Target: a carrier domain-containing protein from Gammaproteobacteria, possibly a single domain of it: MENVIRSYLNDLLEMDTETLQDDNNLIEYGLNSLALMFILEKLSARTKKKLNYADFVNNPTIKDWVNIIARAQQM

Starting antibody Fv, with heavy (HC) and light (LC) chains each numbered sequentially: VH: QVKLVESGGGVVQPGRSLRLSCEASGFTLSKYFMHWVRQAPGKGLEWVAVITIDGTFKYYADSVKGRFTISRDNSKNTVFMQMDSLRAEDTAVYYCHRDGIRPGQEFQYWGQGTLVTVSS VL: DIQMTQSPSTLSASVGDRVTITCRASQSVYTNLAWYQQKAGKAPKLLIYKASTLQSGVPSRFSGSGSETDFTLTISSLQPDDVATYYCQQYFFLPLTFGQGTKVEIK

All structures were modeled, and the effects on binding are estimates that have not been tested experimentally.

## Round 1

Computed for HC F33->Q with LC Y91->F: tighter binding to the target. In CDR-H1, HC Q33 kept the old ring's packing on target M37 and F38, and its amide added hydrogen bonds to the backbone of target L34 and F38. In CDR-L3, where tyrosine had only grazed target N32 and L34, LC F91 packed on both and formed a backbone hydrogen bond to target S33. Either could have helped, and the pair became the current lead.

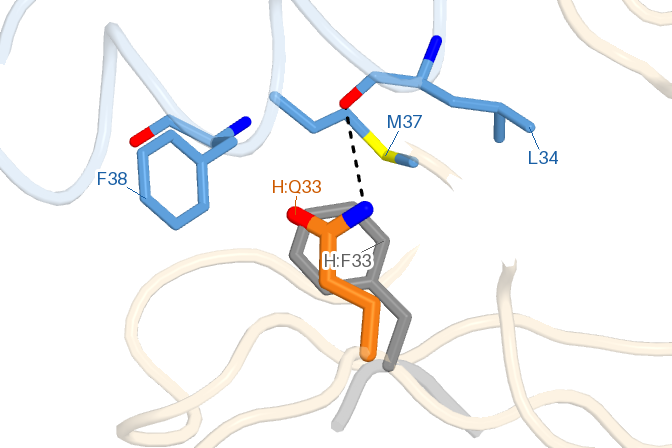
HC F33->Q beside target L34, M37 and F38, with the old side chain gray, the new one orange and the target's residues blue. Throughout, dashed lines are the polar contacts of just the one model drawn; the text counts only contacts that most of the models share.

## Round 2

The predicted verdict on HC V50->E with HC F57->R was sharply reduced binding. In CDR-H2, HC V50 had packed on target M37, and HC F57 on target L40, E41 and K50. The variant could not be placed reliably, so its contacts were unknown. Putting two charges against a largely nonpolar surface may have been costly.

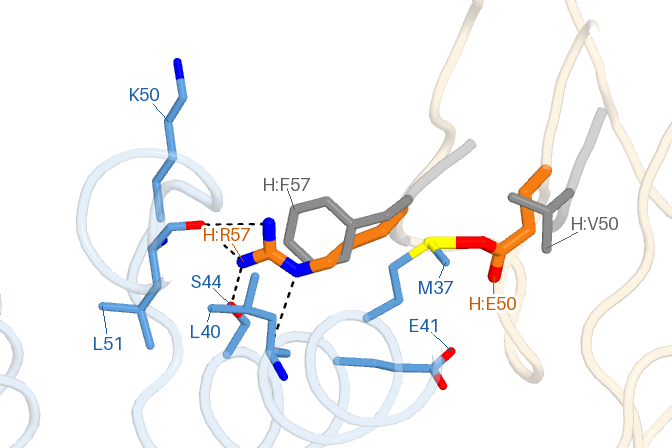
HC V50->E and F57->R with target M37, L40, E41 and K50.

## Round 3

Entry for HC D54->Y with HC F57->L: relative to the current lead, predicted binding persisted about unchanged. HC Y54 removed a like charge near target E41, kept the backbone hydrogen bond to it, and reached target K42 and A45. HC L57 retained target L40 and traded the ring's other contacts for target M37. Gains and losses may have canceled, and neither substitution was kept.

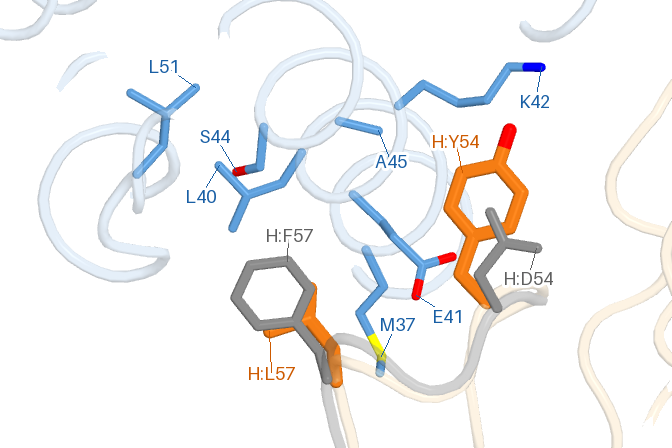
HC D54->Y and F57->L with target M37, L40, E41, K42 and A45.

## Round 4

The variant with HC I53->W and LC F92->W was expected to bind far less avidly than the current lead. Both tryptophans kept the earlier contacts and added more, HC W53 with target E41 and K42, and LC W92 with target L31. HC Q33 lost its packing on target F38. The bulky rings may have crowded the interface, though the contacts hardly explained so large a drop.

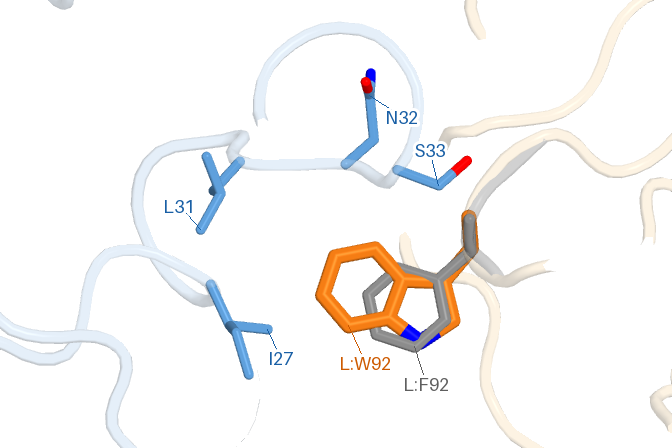
LC F92->W with target I27, L31, N32 and S33.

## Round 5

HC Q33->V with HC D99->I was a large predicted loss for binding. The short valine made no lasting contact, giving up glutamine's hydrogen bonds and packing. In CDR-H3, HC I99 lay against target L34 as aspartate had. HC T56 also lost its side-chain hydrogen bond to target E41. Insufficient reach at HC 33 was a plausible cause, though it was not isolated.

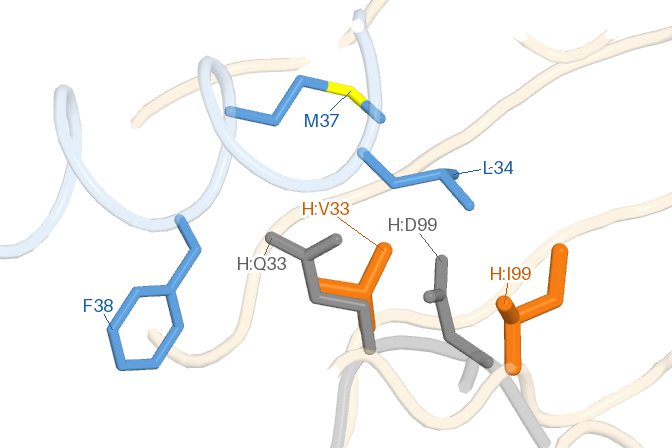
HC Q33->V and D99->I with target L34, M37 and F38.

## Round 6

Scored HC Q33->M with LC F93->Y. Predicted verdict: neutral, so the current lead stood. HC M33 replaced glutamine's hydrogen bonds with packing across target L34, M37 and F38, while LC Y93 lost target V57 and only brushed target S33. A long, flexible side chain seemed to serve at HC 33 even without an amide.

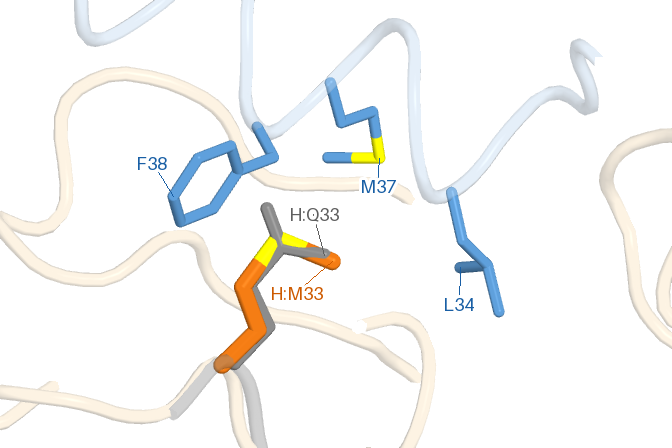
HC Q33->M with target L34, M37 and F38.

## Round 7

Computed for HC P103->K with LC L94->T: essentially unaltered binding. HC K103 kept proline's packing on target D11 and E14 and added hydrogen bonds to the backbone of target N10, D11 and L13. The smaller LC T94 gave up most of leucine's contact with target S33, M37 and Y53. One change may have offset the other, and neither was kept.

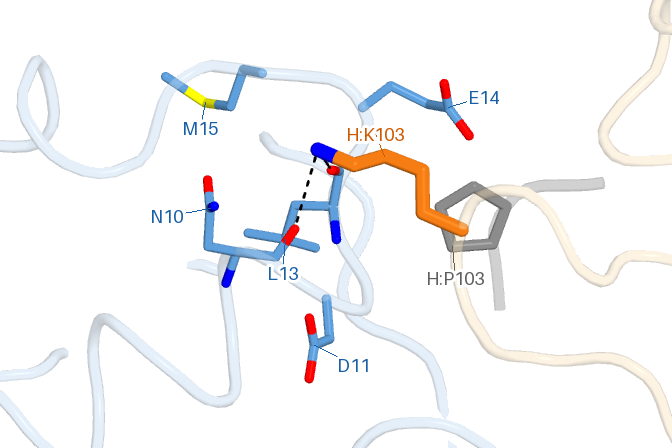
HC P103->K with target N10, D11, L13 and E14.

## Round 8

The predicted verdict on HC I101->V with LC F93->Y was unchanged binding. One carbon shorter, HC V101 stayed on target L34 and exchanged target F38 for A35. This time LC Y93 kept the ring's contact with target V57. Both conservative changes appeared tolerable, but neither was adopted.

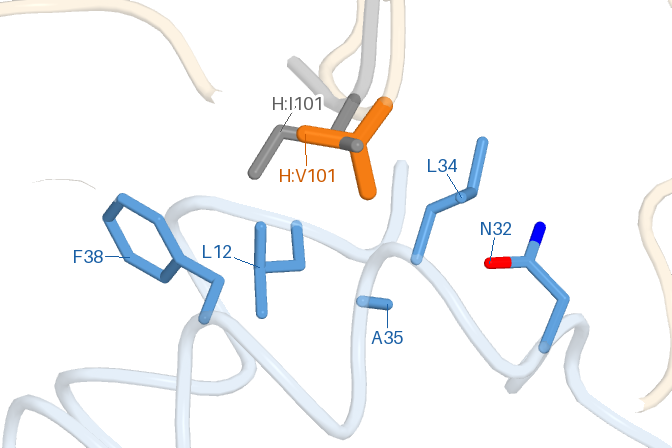
HC I101->V with target L34, A35 and F38.

## Round 9

Entry for HC T56->R with LC F91->S: relative to the current lead, predicted binding deteriorated. HC R56 reached target A45 but lost threonine's side-chain hydrogen bond to target E41, and formed no salt bridge despite its opposite charge. LC S91 hydrogen-bonded to target S33 through its backbone but lacked the ring's packing on target N32 and L34. Either loss could have mattered.

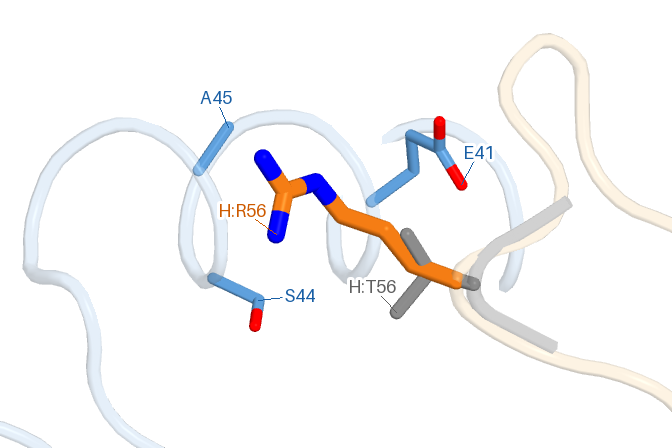
HC T56->R with target E41, S44 and A45.

## Round 10

The variant with HC I101->P and LC Y30->L was predicted to bind more avidly than the current lead, and it took over that role. Both positions lost contact: HC P101 left target L34 and F38, and LC L30 in CDR-L1 only skimmed target I27, where tyrosine had packed. However, HC R102 gained a salt bridge to target E14, HC P103 reached target F38, and HC H35 met target L34. Proline restricts the backbone and may have settled CDR-H3 favorably, though its share of the gain was unknown.

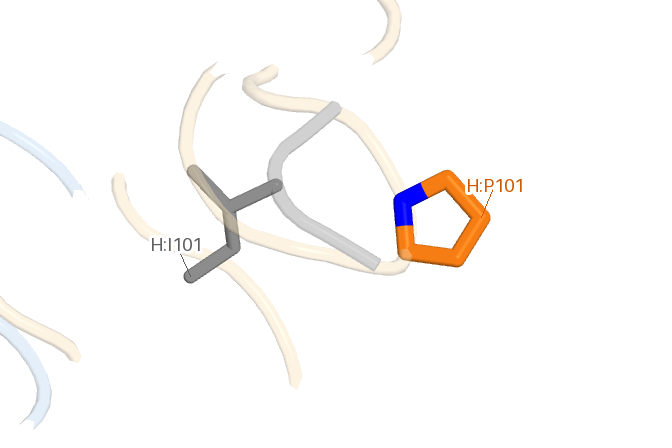
HC I101->P, with the old binder laid onto the new pose and no target residue near enough to draw.

## Round 11

HC R102->Y with LC F93->W was a predicted loss for binding. HC Y102 merely packed on target D11, giving up arginine's hydrogen bond to that residue's backbone and its salt bridge to target E14. The bridge from LC K50 to target E14 also went. LC W93 kept target I27 and added V57, so the weakened pairing with the acidic patch seemed the likelier cause.

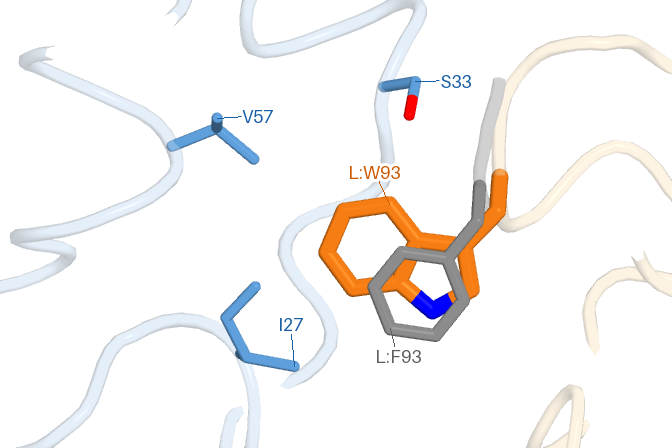
LC F93->W with target I27, S33 and V57.

## Round 12

Scored HC T52->L with LC L96->I. Predicted verdict: a large loss. HC L52 still packed on target M37 and E41 but had no hydroxyl to bond to the glutamate, and the backbone bond from HC G55 to it also disappeared. LC I96 scarcely reached target L34, where leucine had packed. Disrupted hydrogen bonding and poorer nonpolar fit could both have contributed.

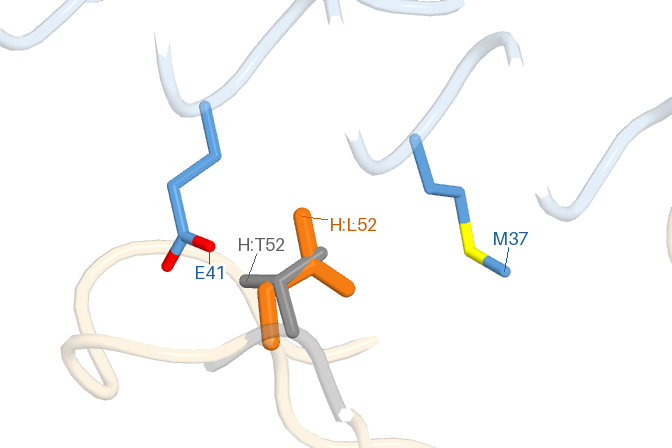
HC T52->L with target M37 and E41.

## Round 13

Computed for HC I53->L with HC P103->G: largely unaltered binding, leaving the current lead in place. HC L53 preserved the packing on target F38 and the backbone bond to target E41. HC G103 shed proline's contacts with target L12, L34 and F38, and HC T56 lost its side-chain bond to target E41. The contacts did not explain why this cost so little.

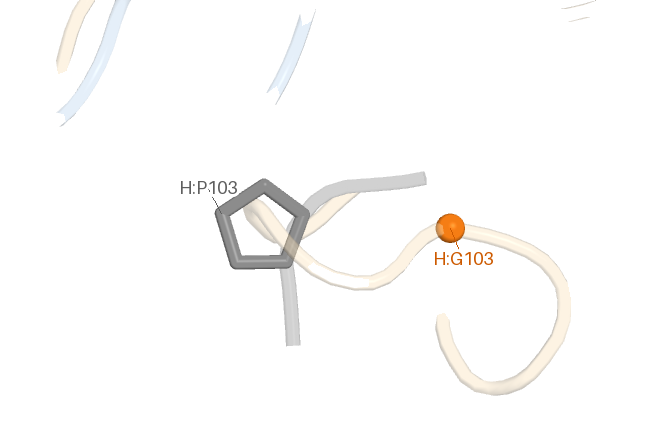
HC P103->G, with the old binder laid onto the new pose and no target residue close enough to show.

## Round 14

The predicted verdict on HC D54->Y with LC L94->D was greatly reduced binding. HC Y54 again removed the like charge and packed on target E41 and A45. LC D94 hydrogen-bonded to target S33 but abandoned leucine's packing on target M37 and Y53. Since HC Y54 and an uncharged LC T94 had each appeared in neutral pairs, suspicion fell on the new charge beside nonpolar residues.

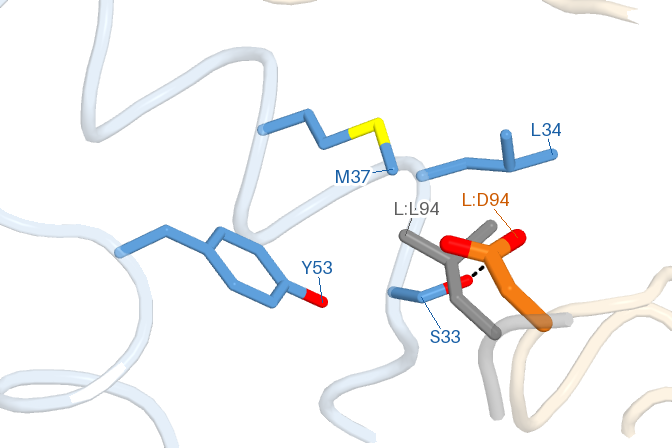
LC L94->D with target S33, L34, M37 and Y53.

## Round 15

Entry for LC F91->Y with LC F92->L: predicted binding improved, and the pair became the current lead. Where phenylalanine had by now drifted to the edge of target N32, the restored LC Y91 packed on target N32 and L34 and made a backbone bond to target S33. LC L92 dropped target G30 and L31 but kept I27, N32 and the backbone-to-backbone bond with S33. Opposite swaps at LC 91 had now both accompanied gains, suggesting that the ring's fit depended on its surroundings.

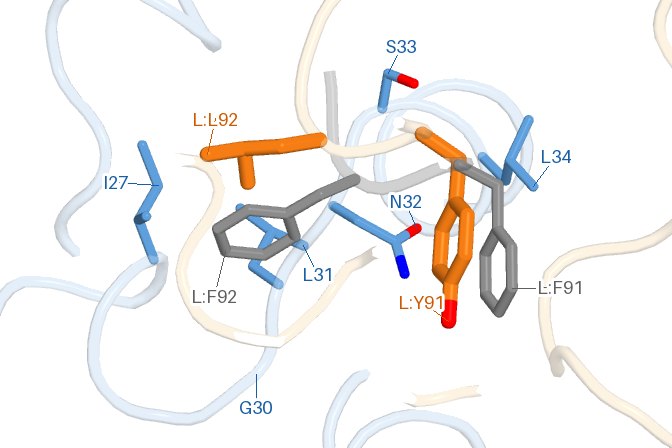
LC F91->Y and F92->L with target I27, G30, L31, N32, S33 and L34.

## Round 16

The variant with HC V50->D and HC I53->E was expected to bind much less avidly than the current lead. HC D50 nearly lost valine's contact with target M37. HC E53 still packed on target F38 but brought another negative charge near target E41, which lost its bond to the HC T56 side chain. Repulsion and lost packing were both plausible causes.

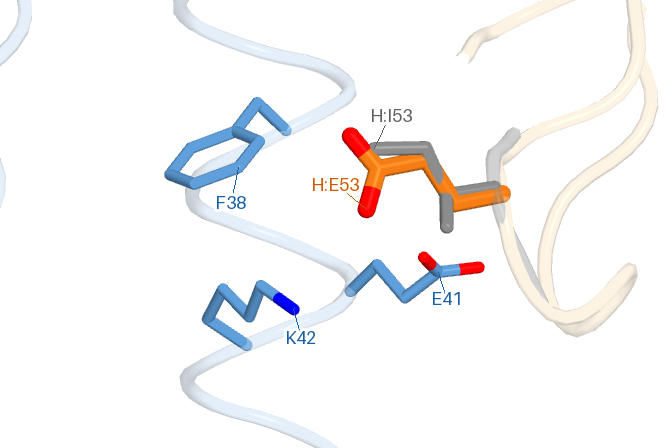
HC I53->E with target F38, E41 and K42.

## Final design

The round 15 design was the best overall, with a confidently modeled interface and predicted binding far better than the start. It carried HC F33->Q, HC I101->P, LC Y30->L and LC F92->L, with LC 91 back at tyrosine.

Final sequence: VH: QVKLVESGGGVVQPGRSLRLSCEASGFTLSKYQMHWVRQAPGKGLEWVAVITIDGTFKYYADSVKGRFTISRDNSKNTVFMQMDSLRAEDTAVYYCHRDGPRPGQEFQYWGQGTLVTVSS VL: DIQMTQSPSTLSASVGDRVTITCRASQSVLTNLAWYQQKAGKAPKLLIYKASTLQSGVPSRFSGSGSETDFTLTISSLQPDDVATYYCQQYLFLPLTFGQGTKVEIK

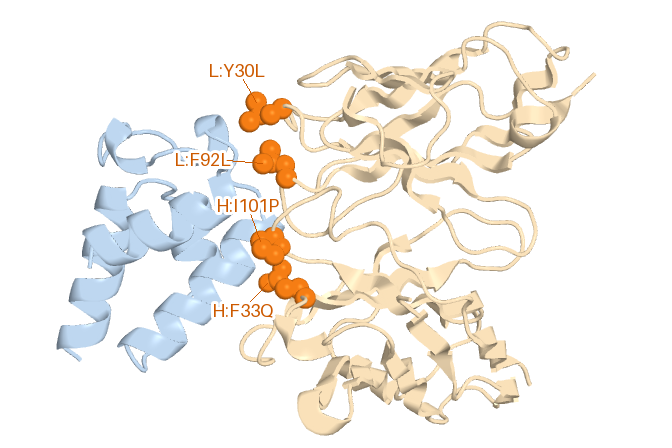
The whole final complex, with the target pale blue, the binder pale orange and side chains that differ from the start as orange spheres.

## What the target wants

Substitutions came in pairs, so preferences at single positions remain inferences. The predictions favored covering the helical face at target L34, M37 and F38 with a long, flexible glutamine or methionine at HC 33, supported by valine at HC 50, isoleucine or leucine at HC 53, and leucine at LC 94 and 96. Target E41 was best met by backbone hydrogen bonds from HC 53 to 56 and by threonine hydroxyls, especially at HC 52, with a nonpolar HC 57 on nearby target L40.

Around target I27, N32 and S33, the models favored an aromatic ring at LC 91 and leucines at LC 30 and 92. The acidic target D11 and E14 suited the positive HC R102 and LC K50. Proline at HC 101 accompanied a predicted gain, while HC 103 seemed permissive.

The predictions argued against acidic residues at HC 50, HC 53 or LC 94, tryptophans together at HC 53 and LC 92, and a short side chain at HC 33. Additional contacts alone did not reliably improve predicted binding.